The starting design is a nanobody (VHH) that lies across the β-strands of a DUF3617 family protein from Sphingomonadaceae. Nothing described here has been made or assayed, and all structures and effects on binding are computed.

Target sequence: MAVMLAATLLGPALASAMPPVRDAVLPRLAVLGRIQPGLWALRDREPDGRTRQQCIVDPDMFVQLAHPGPRCQRFVIDDQPVTGTVHYSCPGAGHGRTTIRLETPALIQIDSQGVTAGAPFSMAVEGRRLGDCPAAGRRRR

Starting nanobody: EVQLVESGGGLVQAGGSLRLSCVASGITIDDNVMAWYRQPPGNERDWVATIFFIFTHYADSVKGRFTVSRDNAKNTLYLQMNSLEPEDTATYYCWDNGNRIWGQGTLVTVSS

Residues are numbered sequentially along each chain, without an antibody scheme. In the binder's CDR1, D31 forms a salt bridge with target R97, while N32 and the backbone of V33 hydrogen-bond to target Q113. In CDR2, F52 covers target H87, H95, G96, R97 and G114, and T50 and H57 rest on target V115. CDR3 places W95 and N97 against target P120 and pairs R100 with target E46. Each mutant is compared with its parent, the best design up to that point, and all mutations are in the binder.

The mutant N32->K with T50->S is expected to be a much weaker binder. Lysine loses the hydrogen bond from N32 to target Q113 and finds no lasting replacement. Serine still bonds to the backbone of target G118 but, lacking threonine's methyl group, no longer packs on target V115. Either loss could matter, and the starting design remains the parent.

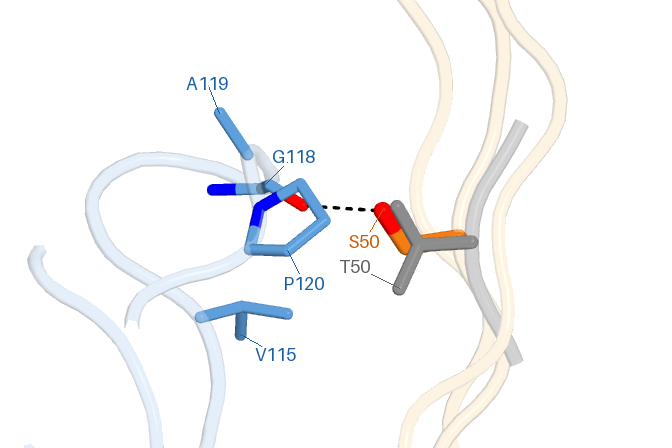
T50->S near target V115, G118, A119 and P120, with the old side chain in gray, the new one in orange and target residues in blue. Each close-up shows one of several predicted models, with close polar atoms joined by dashes; some don't hold up in repeat predictions, and the text doesn't count them.

Combining V33->F and H57->S gives a far poorer predicted binder, which cannot be placed reliably on the target. In the parent, V33 fits against target Q113, G114 and P120, and H57 against target V115 and G118. A phenyl ring may crowd the first site, while serine may be too short for the second.

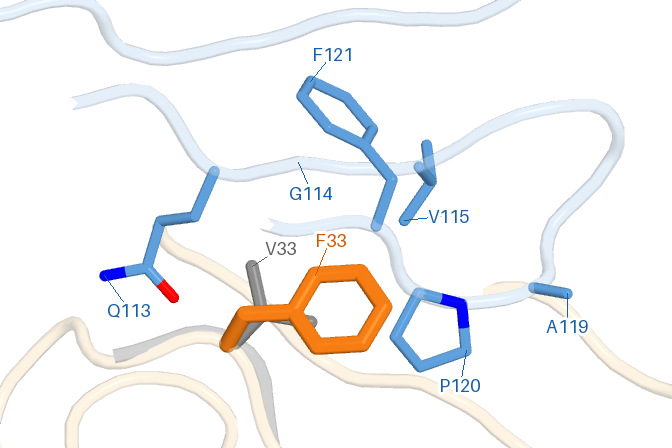
V33->F overlaid on the parent's pose, with target Q113, G114, V115, P120 and neighbours.

With F52->I and H57->S, the nanobody is again expected to be a much weaker binder. Both mutations remove rings from the CDR2 face, which spans the target from H87 and R97 to V115. The mutant's position is too uncertain to show which change is responsible.

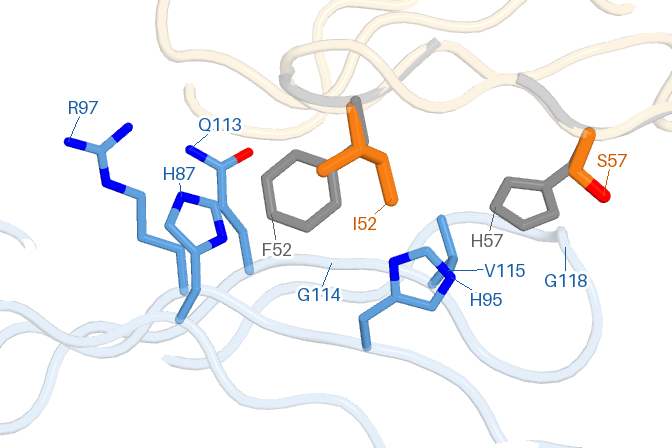
F52->I and H57->S overlaid on the parent's pose, with target H87, H95, R97, V115 and neighbours.

V33->I together with H57->Q also makes a far poorer predicted binder. Isoleucine adds only one carbon and glutamine stays polar, yet no dependable binding geometry emerges. The space beside target G114 may be tight, or target V115 and G118 may need the flat histidine ring.

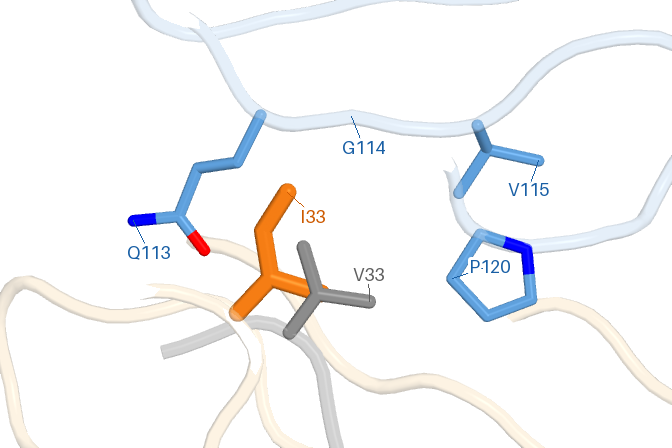
V33->I beside target Q113, G114, V115 and P120.

A much weaker binder is expected from F55->H and N97->Y. The parent's F55 leans on target H95, and its N97 packs on target P120 while bonding to the backbone of target F121. Histidine makes the first contact more polar, and tyrosine may be too bulky for the second, although the model is too unsettled to confirm either idea.

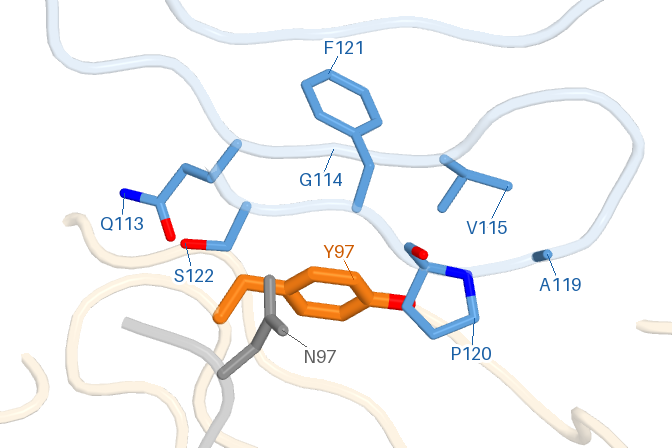
N97->Y near target Q113, P120, F121 and S122.

The pair F52->I and W95->L yields a better predicted binder and becomes the parent. I52 keeps target H87, G96 and R97 in reach, L95 still packs on target P120, and the nanobody shifts. Framework Y37 now meets target P120, and framework W47 meets target H95 and V115. In exchange, N32 loses its bond to target Q113, and V33 leaves target G114 and P120.

The smaller aliphatic side chains may let the framework settle closer, though their contributions cannot be separated. In the new arrangement, T50 hydrogen-bonds to target H95. Since I52 is accommodated here, its earlier poor showing probably reflects the accompanying H57->S or the presence of W95.

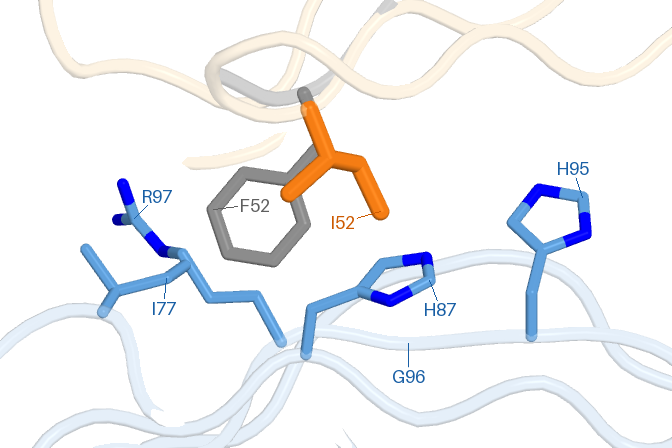
F52->I with the old binder overlaid on the new pose, near target I77, H87, H95, G96 and R97.

Against this parent, T50->I with G98->D is a far poorer predicted binder, with no well-defined placement. Isoleucine has no hydroxyl to offer target H95. Aspartate adds a negative charge where the backbone of G98 bonds to target Q113, in the same loop that approaches the acidic target E46. Either change might unsettle the interface.

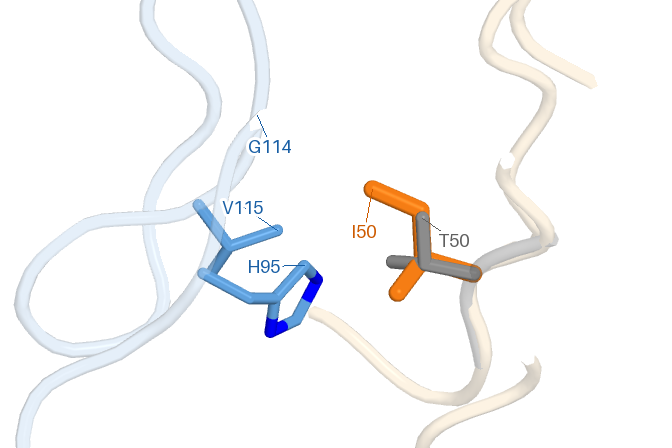
T50->I overlaid on the parent's pose, with target H95, G114 and V115.

The mutant carrying V33->T and G98->R is expected to be a much weaker binder. T33 gains hydrogen bonds to target Q113 but gives up valine's packing on target R97. R98 keeps the backbone bond to target Q113 and also packs against that residue. These contacts do not explain so large a drop, and they show that added hydrogen bonds need not improve a design.

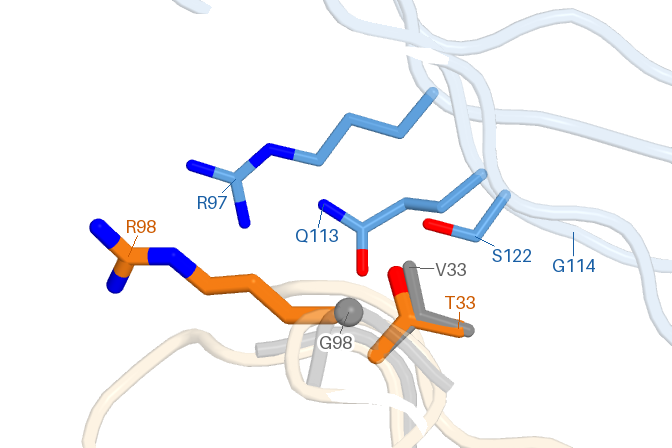
V33->T and G98->R with the old binder overlaid on the new pose, near target R97, Q113, G114 and S122.

F53->I and N97->T together make a far better predicted binder, and both are carried forward. I53 packs on target I77, as phenylalanine did. T97 trades asparagine's bond to the backbone of target F121 for packing on target Q113. Meanwhile, binder Y37 gains a hydrogen bond to the backbone of target G118, and the backbone of binder G98 gains one to target S122. The compact, branched threonine may seat CDR3 more favourably, but this mutant alone cannot assign the credit.

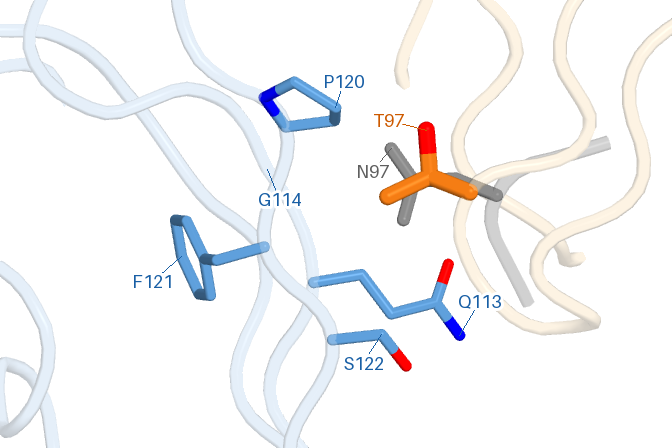
N97->T among target Q113, G114, P120, F121 and S122.

Introducing D31->Y and F55->Y gives a comparable predicted binder, so the parent is retained. Position 31 now bonds to target R97 through its backbone, which tyrosine can do as well as aspartate. Y55 keeps the aromatic packing on target F75 and H87, and its hydroxyl finds no evident use.

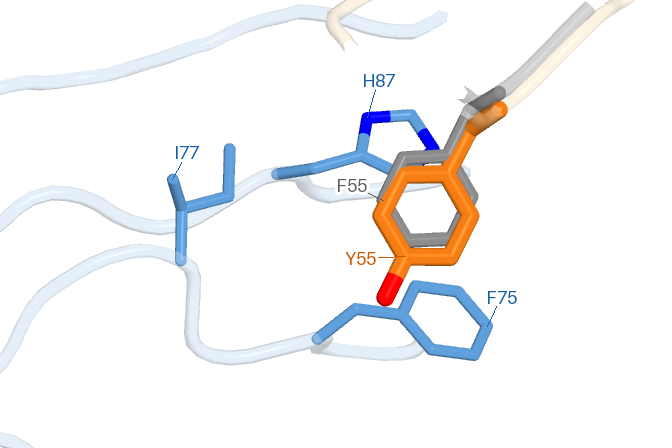
F55->Y against target F75, I77 and H87.

The mutant D31->G with T50->S is expected to be an equally strong binder, or nearly so, and is not adopted. Glycine preserves the backbone bond to target R97, further suggesting that the side chain at 31 matters little. Serine keeps both the hydrogen bond and the packing with target H95, so threonine's methyl group appears dispensable in this arrangement.

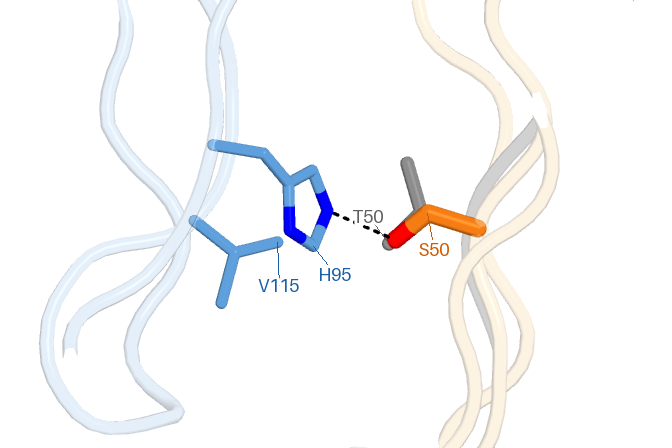
T50->S beside target H95 and V115.

D31->L with the reversion T97->N is a poorer predicted binder. L31 maintains the backbone bond to target R97. Asparagine leaves target Q113 and returns to the backbone of target F121, and the bonds from binder Y37 to target G118 and binder G98 to target S122 disappear. Given the apparent tolerance at 31, losing threonine is the likelier cause.

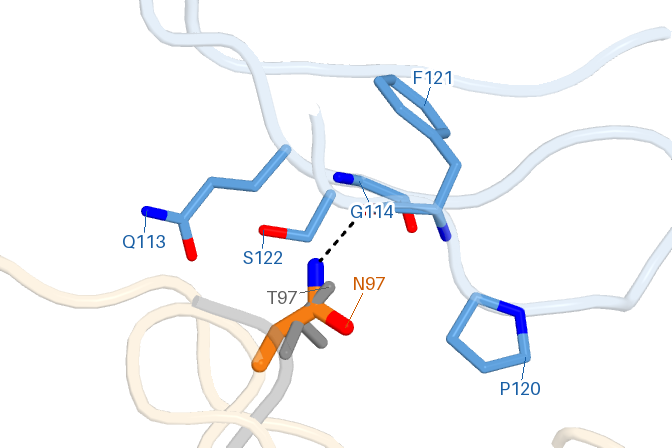
T97->N among target Q113, G114, P120, F121 and S122.

Applied to the current parent, V33->F and H57->S are expected to produce a much weaker binder. Here V33 sits against target Q113, while H57 packs on target H87 and H95 and hydrogen-bonds to the former. The mutant has no trustworthy docked position, so the shift has apparently not made this combination any easier to accommodate.

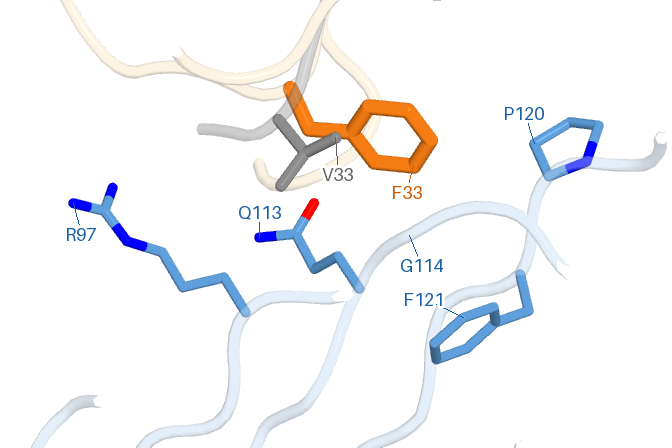
V33->F near target R97, Q113, G114, P120 and F121.

A poorer predicted binder results from T50->D and F55->Y. D50 still bonds to and packs on target H95, and Y55 still meets target F75 and H87, but binder Y37 loses its bond to target G118. Because Y55 was tolerated earlier, suspicion falls on the aspartate, whose charge may be costly to bury near target V115.

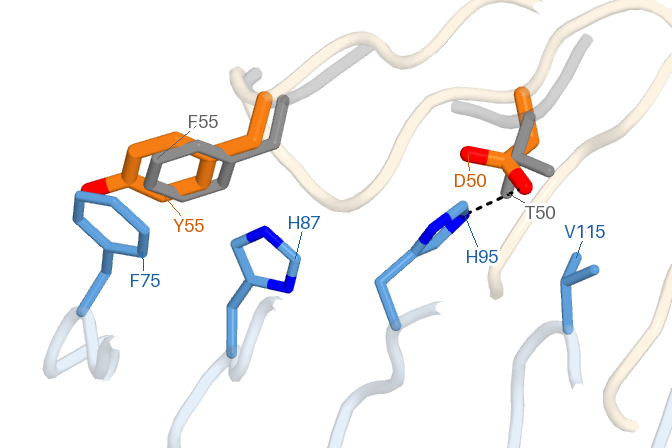
F55->Y and T50->D with target F75, H87, H95 and V115.

With H57->N and R100->Y, the design is expected to be a weaker binder. N57 stays on target H95 but loses contact with target H87. Y100 spreads over target P120, F121 and S122 and keeps the bond to the S122 backbone, but cannot form the salt bridge with target E46. The added packing does not seem to repay these losses.

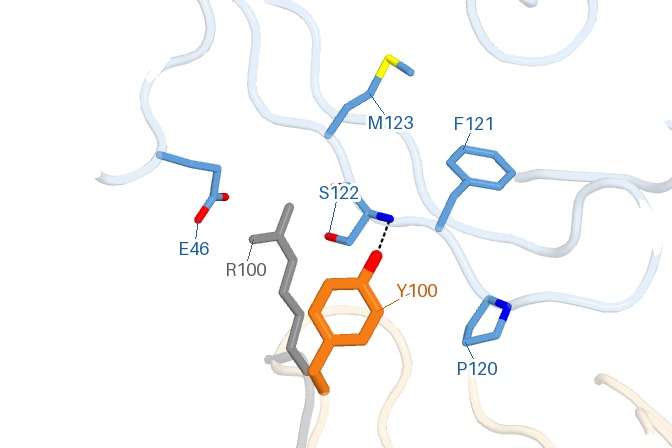
R100->Y near target E46, P120, F121, S122 and M123.

The combination of N32->W and R100->D is a far poorer predicted binder, and its orientation is unresolved. The parent's N32 only grazes target R97 and Q113, and there may be no room for tryptophan. Aspartate at 100 would replace the attraction to target E46 with a likely repulsion.

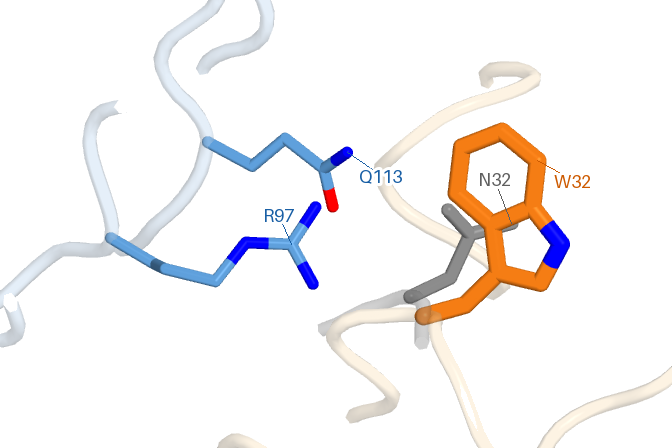
N32->W overlaid on the parent's pose, beside target R97 and Q113.

I53->N with G98->K is expected to be a stronger binder, and both mutations are kept. N53 still packs on target I77 and adds a hydrogen bond to target R97. K98 packs on target Q113, although the backbone bonds that glycine made to target Q113 and S122 are lost. Binder V33 also loses its backbone bond to target Q113 but gains packing on target R97. The new polar contact and lysine's long aliphatic stem may each help.

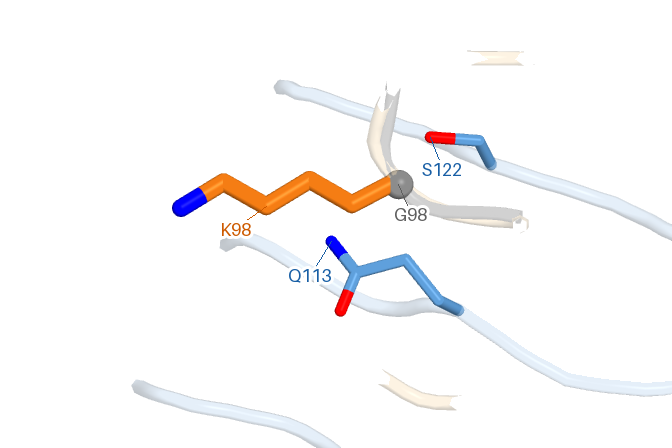
G98->K beside target Q113 and S122.

This mutant is the best design overall and a far better predicted binder than the starting nanobody, with a confidently modelled interface. It differs from the start by F52->I, F53->N, W95->L, N97->T and G98->K.

Final nanobody: EVQLVESGGGLVQAGGSLRLSCVASGITIDDNVMAWYRQPPGNERDWVATIINIFTHYADSVKGRFTVSRDNAKNTLYLQMNSLEPEDTATYYCLDTKNRIWGQGTLVTVSS

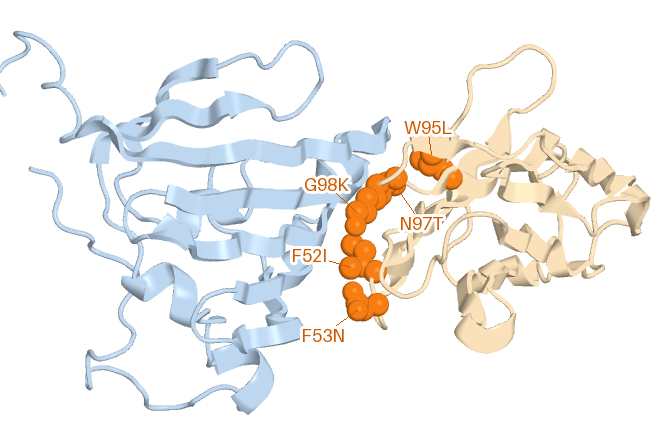
The whole final complex, with the target in pale blue, the binder in pale orange and side chains that differ from the start as orange spheres.

For this target, the predictions favor a binder that covers the strand face from F75 and I77 across to P120 and S122. In CDR2, that means a small neutral hydroxyl at 50 for target H95, an aromatic ring at 55 for target F75 and H87, and histidine at 57 against both target histidines. Asparagine at 53 can touch target I77 while bonding to target R97. Aliphatic residues at 52 and 95, favored as a pair, accompany the packing of framework Y37 and W47 on target P120, H95 and V115. Around target Q113, the favored set is valine at 33, threonine at 97 and lysine at 98, with arginine at 100 reaching target E46. Position 31 appears free to vary.

The predictions disfavor mutants that replace V33, H57 or R100, place acidic residues at 50, 98 or 100, remove the hydroxyl at 50, or introduce large aromatics at 32 or 97. Every mutation was made with a partner, so these preferences are inferences from combinations.